Student: The target is a DUF721 domain-containing protein: MKRYSPDSTRRRNTTPLKEVFEELLDTYRLKDKFSEKTVIKEWDQLMGKTVASRTESLSVRQKILYVKIVSGPLKKEIMMNKSKVLTLIEDKYGKGVINDLVIL

The starting antibody Fv, numbered sequentially along each chain, is: VH: EVKLEESGGGLVQPGGSMKLSCVASGITLSDYFVSWVRQSPEKGLEWVAEIRQILKFPATHYAASVKGRFTISRDDSKSSVYLQMNNLRPEDTGIYYCTTRRIGGQKTDYWGQGTSLTVSS VL: DIVLTQSPASLAVSLGQRATISCRASESVELNGRNFLNWFQQRPGQPPKLLIYAASNLASGVPARFSGSGSGTDFSLNIHPMEEDDTAMYFCQQSKNLPKTFGGGTKLEIK

Co-folded model of the target and the binder:
């Protein structure tokens, strides 16, 4: 059996609290980016083909999902049901992945 | 109180068509995932199709084994969900359940009693 | 598709004793710290009923003698103490990926 055993005694015992905290932050940032990419990738599955076909672009910035919709009636429909769309995203991907939805 | 009641099952020949209905009371369908799940002795429980419609346009999904042959739909004015089944095969035989779960909710799901479909020559 | 393997296929347990049913997934059903693994009970002649959601949370109205545990790919349903009304089929289900999939079931009986 191959076991990896780094010189963890020195790192665990002597690593400054700031350094450990920064490593935790980096891990959470990577998880957030993966989750954001997954939301964008799965938009058609989440909202259906009709909504997806009328979606010109998607992007996430500061946990806000920006959705450019090319249909005026659909844009209004999504804005009127914004909380339901956010609940749907939270239901699948968890809290804190997308905090708000902006329709462009 | 939420109640789901399926209907429309029966005996049909291979290649035939059948439409199942599920009437829901006590819920607003746009707040729910609504799914069809079937059960047979050979395959156990199988998820078949799902509809979610929080906007005017539904999001629908199908198991690979039924895609292109089955269509899930809903009519909010009748509080009903339907499963149109075309080009039926013997392996589609089973008890078909309508089931729901509230979007954003996890603690409760609801199931109908099921309706039986037999596809046999 | 995520394949769920339940064991045992059949189990007989004396009243008051512990029943344990296992479910193994072919790939992780965890996303963002949440396990998308549910347990269902199906009594004879009835549709399935949700017992456990997210691996370990009791569904509404389910007594505390039911419990769930596990993460990732390995999960267990525990019933203690075993009661006569617990005679049923038990199924695990994953809801992380479409298609949602079920385990093959475990028949639980009073010994």
């Amino acid at each position: 059996m191959k076991r990896y055993s780094p010189d963890s005694t020195r790192r665990r015992n002597t690593t400054p609290l700031k350094e450990v905290f920064e490593e935790l932050l980096d891990t959470y940032r990577l998880k957030d980016k993966f989750s954001e990419k997954t939301v964008i990738k799965e938009w058609d599955q989440l909202m259906g083909k009709t909504v997806a076909s009328r979606t010109e672009s998607l992007s996430v910035r500061q946990k806000i999902l920006y959705v450019k919709i090319v249909s005026g009636p659909l844009k209004k429909e999504i804005m009127m049901n914004k909380s339901k769309v956010l609940t749907l995203i939270e239901d699948k991907y968890g809290k804190g992945v997308i905090n708000d939805l902006v329709i462009l | 109180e939420v109640k789901l009641e399926e209907s429309g099952g029966g005996l049909v020949q291979p290649g035939g068509s059948m439409k199942l209905s599920c009437v829901a009371s006590g819920i607003t369908l746009s707040d729910y995932f609504v799914s069809w799940v079937r059960q047979s002795p050979e395959k156990g429980l199988e998820w078949v199709a799902e509809i979610r419609q929080i906007l005017k346009f539904p999001a629908t999904h199908y198991a690979a084994s039924v895609k292109g042959r089955f269509t899930i739909s809903r009519d909010d004015s009748k509080s009903s969900v339907y499963l149109q089944m075309n080009n039926l095969r013997p392996e589609d035989t089973g008890i078909y359940y309508c089931t729901t779960r509230r979007i954003g909710g996890q603690k409760t799901d609801y199931w109908g009693q099921g309706t039986s479909l037999t596809v046999s020559s | 598709d995520i394949v769920l393997t339940q064991s045992p296929a059949s189990l007989a347990v004396s009243l008051g004793q512990r029943a344990t049913i296992s479910c193994r997934a072919s790939e992780s059903v965890e996303l963002n710290g949440r396990n998308f693994l549910n347990w269902f009970q199906q009594r004879p002649g009835q549709p399935p009923k949700l017992l456990i959601y997210a691996a370990s949370n009791l569904a509404s109205g389910v007594p505390a003698r039911f419990s769930g545990s596990g993460s990732g790919t390995d999960f267990s349903l525990n019933i203690h103490p075993m009661e006569e009304d617990d005679t049923a089929m038990y199924f695990c289900q994953q809801s992380k990926n479409l298609p949602k999939t079920f385990g093959g079931g475990t028949k639980l009986e009073i010994k």

Tutor: All structures and binding effects here are computed rather than measured, so they may be mistaken.

Student: The first trial is VH Gly105Ser in CDR-H3, where glycine only grazes target Asp91. What is the verdict: tighter, looser, or the same binding?

Tutor: Tighter, as predicted, so this becomes the baseline. Serine also just grazes Asp91, and the contacts don't explain the gain.

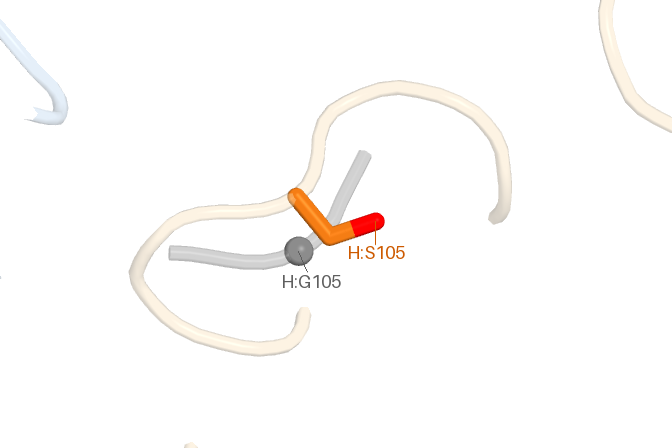
VH Gly105Ser, with the old residue gray and the new orange; target residues, blue in close-ups, are too distant to appear here. Dashes in these pictures mark polar contacts in a single prediction; the text counts only contacts that most of the models share.

Student: VH Phe33 in CDR-H1 rests against target Leu88 and Asp91. Would swapping the baseline for VH Phe33Trp improve binding?

Tutor: No, a large predicted setback. Tryptophan keeps only Leu88. VL Phe36 gains contact with target Lys92, but VH Asp31 loses its salt bridge to target Lys84, and VH Arg52 loses target Leu46 and Leu88. The bigger ring probably displaces its neighbours.

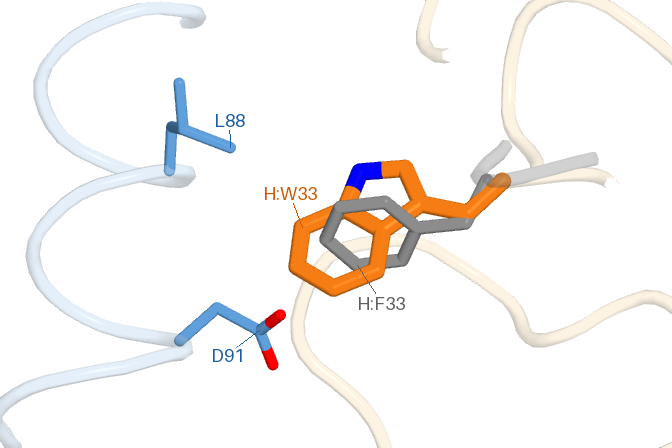
VH Phe33Trp beside target Leu88 and Asp91.

Student: VH Ser30 in CDR-H1 hydrogen-bonds to target Lys84. What consequence does Ser30Arg have?

Tutor: Predicted binding becomes weaker. Arginine hardly reaches Lys84, and VH Phe33 slips off target Asp91. Trading a hydrogen bond for a positive charge near a lysine is the likely problem.

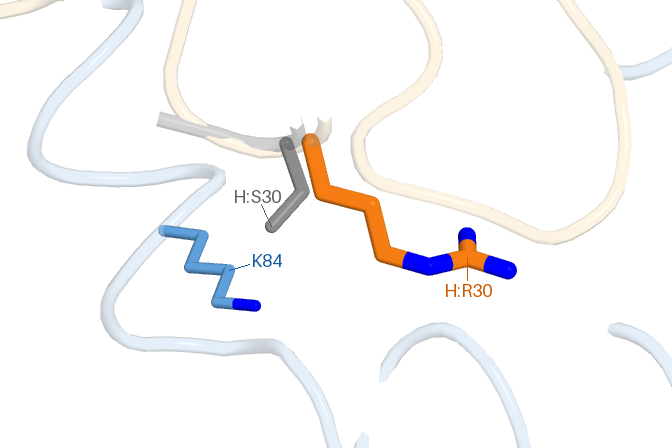
VH Ser30Arg beside target Lys84.

Student: VL Arg34 in CDR-L1 hydrogen-bonds to the backbone of target Asp91. With Arg34His, is binding tightened or loosened?

Tutor: Greatly loosened, by the look of the model. Histidine merely brushes target Gly94 and Lys95, and is probably too short to make that bond. VH Arg52 also loses a backbone hydrogen bond with target Gln45, and VH Ile103 leaves target Thr87.

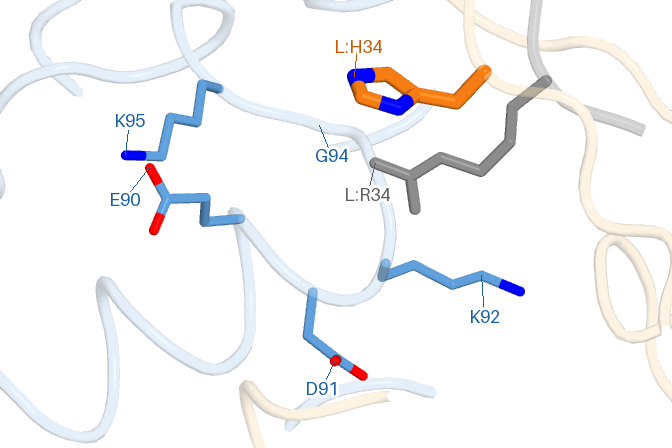
VL Arg34His with target Asp91, Gly94 and Lys95.

Student: VH Arg52 in CDR-H2 hydrogen-bonds to the target backbone at Gln45 and Leu46 and lies against Leu88. Would Arg52Tyr bind more weakly than the baseline, or more strongly?

Tutor: More strongly, the prediction says, and the mutation is carried forward. Tyrosine keeps the Leu46 bond and packs against both leucines, so a ring tipped with a hydroxyl seems to suit this greasy patch. Elsewhere, VL Asn32 trades target Ser35 for Lys95 and Val97, VL Phe36 meets target Lys92, and VH Asp31 loses its salt bridge.

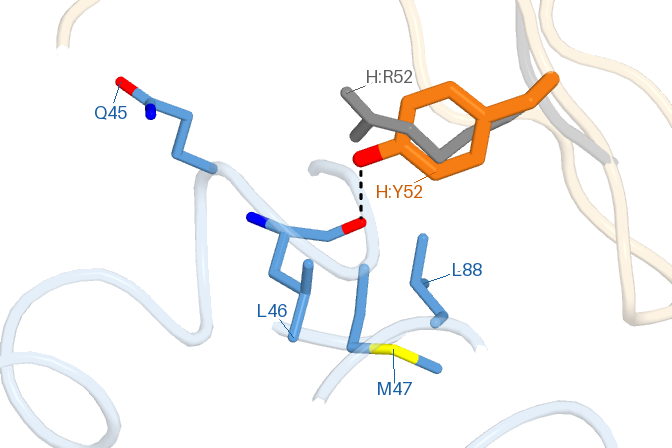
VH Arg52Tyr among target Gln45, Leu46, Met47 and Leu88.

Student: VH Pro58 in CDR-H2 makes only glancing contact with target Gly48. Does Pro58Ser cost us anything?

Tutor: Yes, some predicted binding is lost. Serine has no lasting target contact, and its neighbours shift. VH Lys56 gains a salt bridge to target Glu77 and VH Ile54 trades target Lys84 for Met47, while VH Tyr52 and VH Leu55 lose packing against target Leu46 and Met47, respectively. Proline's rigidity may hold this loop in shape.

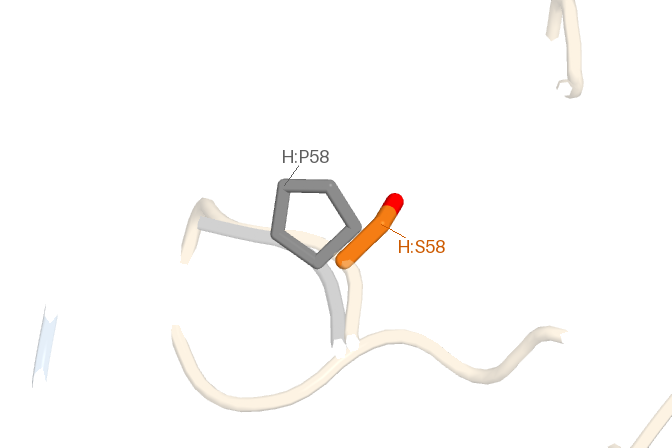
VH Pro58Ser, with no target residue near enough to draw.

Student: VH Phe33 now touches target Leu88, Asp91 and Lys92. Your verdict on Phe33Ile: tighter, looser, or the same?

Tutor: About the same in the prediction, so the baseline stays. Isoleucine only skims Asp91 and Lys92, while VH Ile103 picks up Asp91, perhaps compensating. The position apparently takes a smaller side chain more easily than a larger one.

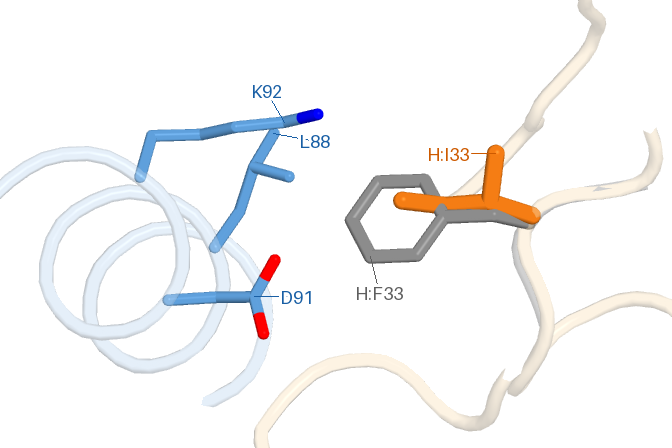
VH Phe33Ile near target Leu88, Asp91 and Lys92.

Student: VL Asn32 in CDR-L1 hydrogen-bonds to the target backbone at Lys95 and touches Val97. Would switching to Asn32Ser be an improvement?

Tutor: No, it is a lateral change in modelled binding, and asparagine stays. Serine bonds to target Ser35 instead, so one polar contact plausibly replaces another.

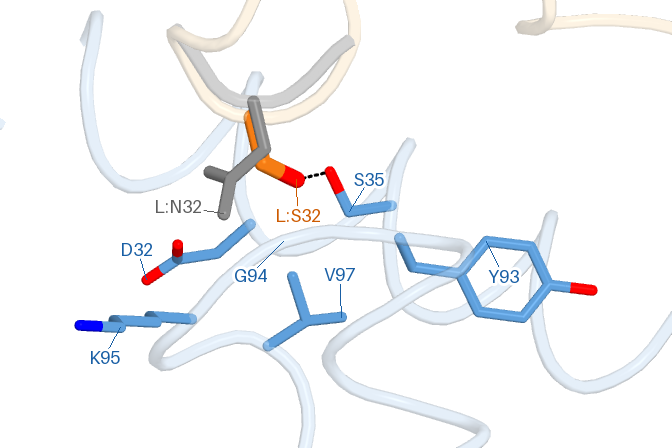
VL Asn32Ser with target Ser35, Lys95 and Val97.

Student: VH Gly104 in CDR-H3 hydrogen-bonds through its backbone to target Asp91. What does Gly104Ser do to binding?

Tutor: It is expected to become weaker. The bond disappears, serine scarcely touches target Thr87, and VL Phe36 loses target Tyr93. The bond may require a backbone shape or close approach that glycine allows best.

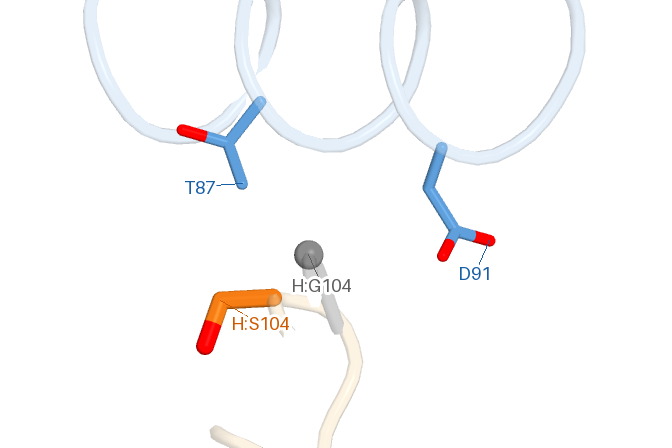
VH Gly104Ser beside target Thr87 and Asp91.

Student: VH Ile54 in CDR-H2 nestles against target Lys84, Val85 and Leu88. Does Ile54Glu tighten or loosen binding?

Tutor: It loosens it sharply, going by the prediction. The variant cannot be placed reliably on the target, so its contacts are unknown. Burying a charge against valine and leucine would presumably be costly, even with a lysine nearby.

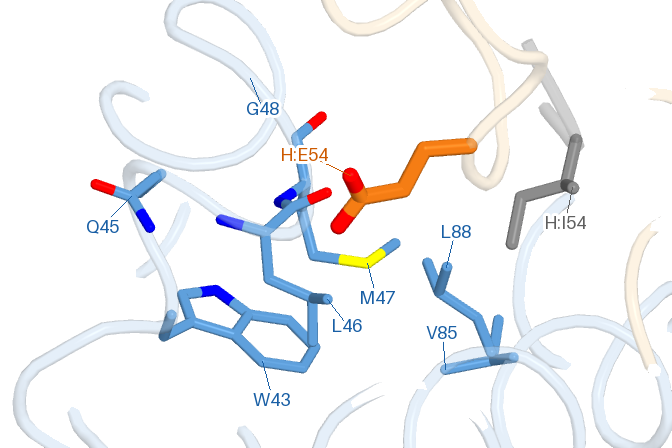
VH Ile54Glu laid onto the earlier design's pose, near target Leu46, Met47, Val85 and Leu88.

Student: Would VH Ile54Val, changing that same isoleucine against target Lys84, Val85 and Leu88, bind more weakly or more strongly?

Tutor: Probably neither; the predictions are roughly equal, and isoleucine stays. Valine retains only Leu88, which suggests that nonpolar character matters more here than the full set of contacts.

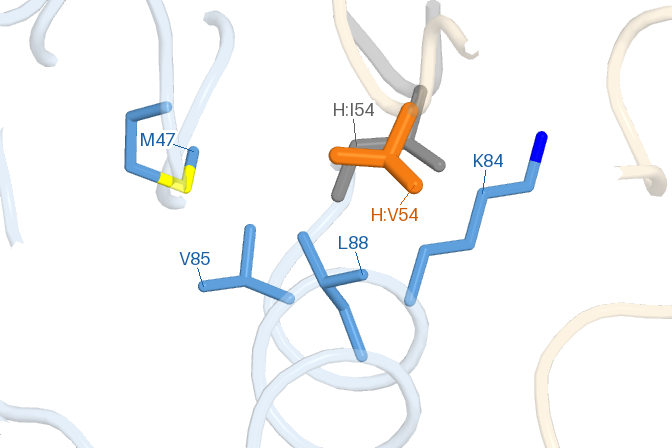
VH Ile54Val with target Met47, Lys84, Val85 and Leu88.

Student: Back at VH Gly104, with its backbone bond to target Asp91, does Gly104Glu cost any binding?

Tutor: Yes, a great deal is predicted to be lost. No trustworthy bound arrangement emerges, so the reason is conjecture: glutamate adds bulk where even serine is unwelcome, and brings a negative charge toward Asp91.

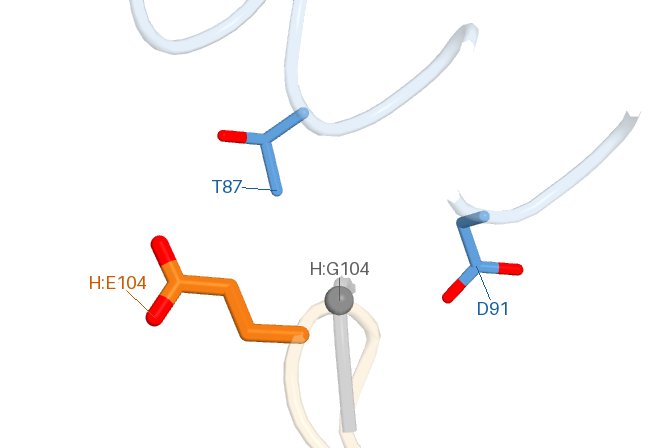
VH Gly104Glu laid onto the earlier design's pose, beside target Thr87 and Asp91.

Student: VH Ile54Asn puts a neutral amide where isoleucine meets target Lys84, Val85 and Leu88. Tighter, looser, or the same?

Tutor: Much looser, as computed. Asparagine turns to target Met47, touching it and bonding to its backbone, while VH Tyr52 loses its packing against target Leu46. Taken with glutamate and valine, this points to a need for a hydrophobic side chain that a new hydrogen bond doesn't satisfy.

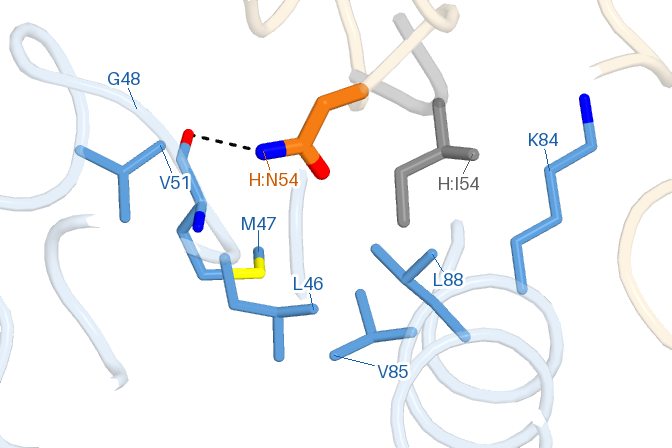
VH Ile54Asn among target Leu46, Met47, Lys84, Val85 and Leu88.

Student: Would VH Phe33Leu, replacing the ring against target Leu88, Asp91 and Lys92, improve on the baseline?

Tutor: No, predicted binding is about level, so phenylalanine remains. Leucine makes no consistent target contact, VH Ile103 again gains target Asp91, and VH Tyr52 loses packing against target Leu46. The ring's own contacts seem dispensable.

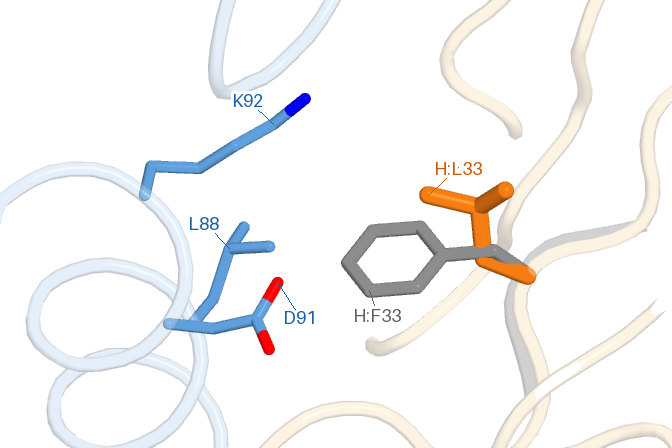
VH Phe33Leu near target Leu88, Asp91 and Lys92.

Student: VH Leu55 in CDR-H2 sits against target Met47, Glu77, Ile78 and Asn81. What follows from Leu55His?

Tutor: Modelled binding becomes weaker. Histidine keeps Glu77 and reaches target Val51 but gives up the rest, although VH Asp31 regains its salt bridge to target Lys84. A flat, polar ring probably fits between these helical residues less well than leucine.

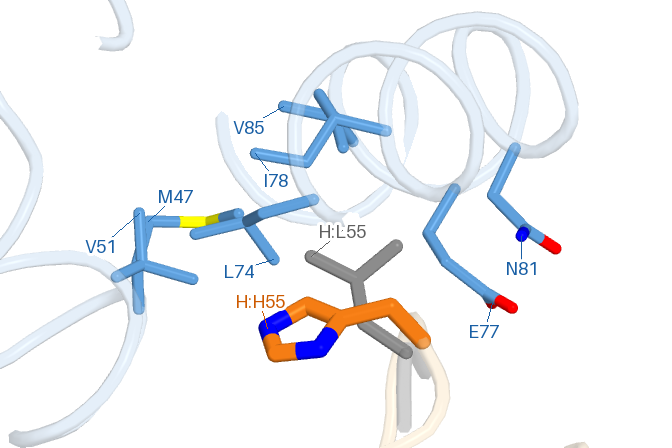
VH Leu55His among target Met47, Val51, Glu77, Ile78 and Asn81.

Student: VL Lys96 in CDR-L3 has no stable contact with the target. With Lys96Arg, is binding tightened or loosened?

Tutor: Tightened, by the look of the model, making this the new baseline. Arginine forms a salt bridge with target Glu42, and VL Leu31 gains target Thr38, though VH Leu55 loses target Met47. Since the charge is unchanged, arginine's longer reach and broader hydrogen-bonding head are the likely advantage.

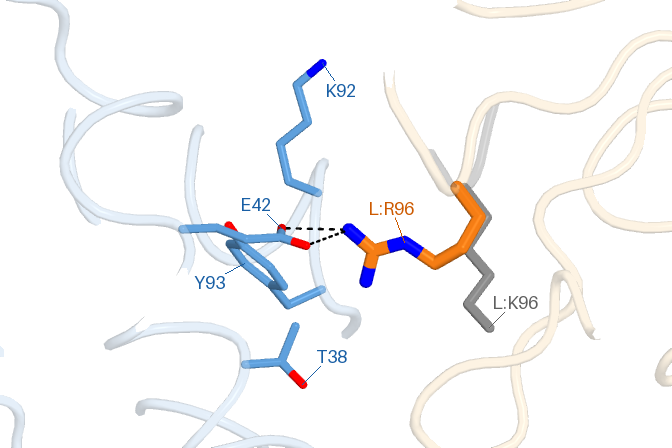
VL Lys96Arg with target Thr38, Glu42, Lys92 and Tyr93.

Student: Which design comes out best overall?

Tutor: The one carrying VH Arg52Tyr/Gly105Ser and VL Lys96Arg. It is predicted to bind far better than the start, with a confidently modelled interface. Its sequence is: VH: EVKLEESGGGLVQPGGSMKLSCVASGITLSDYFVSWVRQSPEKGLEWVAEIYQILKFPATHYAASVKGRFTISRDDSKSSVYLQMNNLRPEDTGIYYCTTRRIGSQKTDYWGQGTSLTVSS VL: DIVLTQSPASLAVSLGQRATISCRASESVELNGRNFLNWFQQRPGQPPKLLIYAASNLASGVPARFSGSGSGTDFSLNIHPMEEDDTAMYFCQQSRNLPKTFGGGTKLEIK

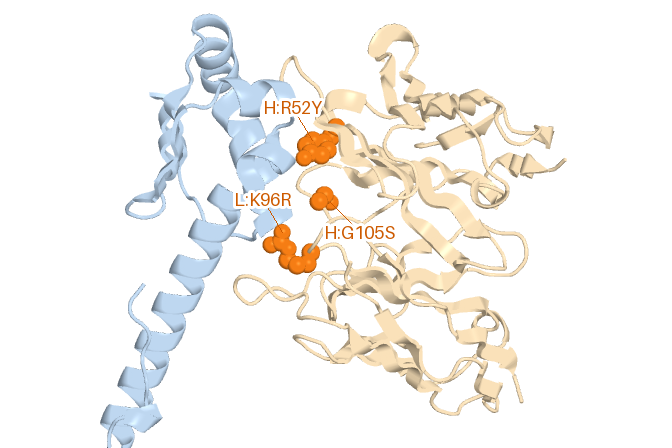
The final complex, with the target pale blue, the binder pale orange and the side chains that differ from the start as orange spheres.

Student: What does this target want from a binder?

Tutor: The predictions favor hydrophobic packing around target Leu88, with tyrosine at VH 52, which also bonds to the target backbone, and isoleucine or valine at VH 54. Nearby, they prefer VH Leu55 against target Ile78, and VH Pro58, perhaps for loop shape.

They also favor polar contacts around target Asp91, from the backbone of VH Gly104 and the long side chain of VL Arg34. VH Arg101 adds a salt bridge there, though no trial tests it. Arginine at VL 96 pairs with target Glu42, and serine at VH 105 helps for no evident reason.

There is latitude at VH 33 for isoleucine or leucine, and at VL 32 for serine. The predictions argue against tryptophan at VH 33, polar or acidic residues at VH 54, histidine at VH 55 or VL 34, a side chain at VH 104, and arginine at VH 30 beside target Lys84.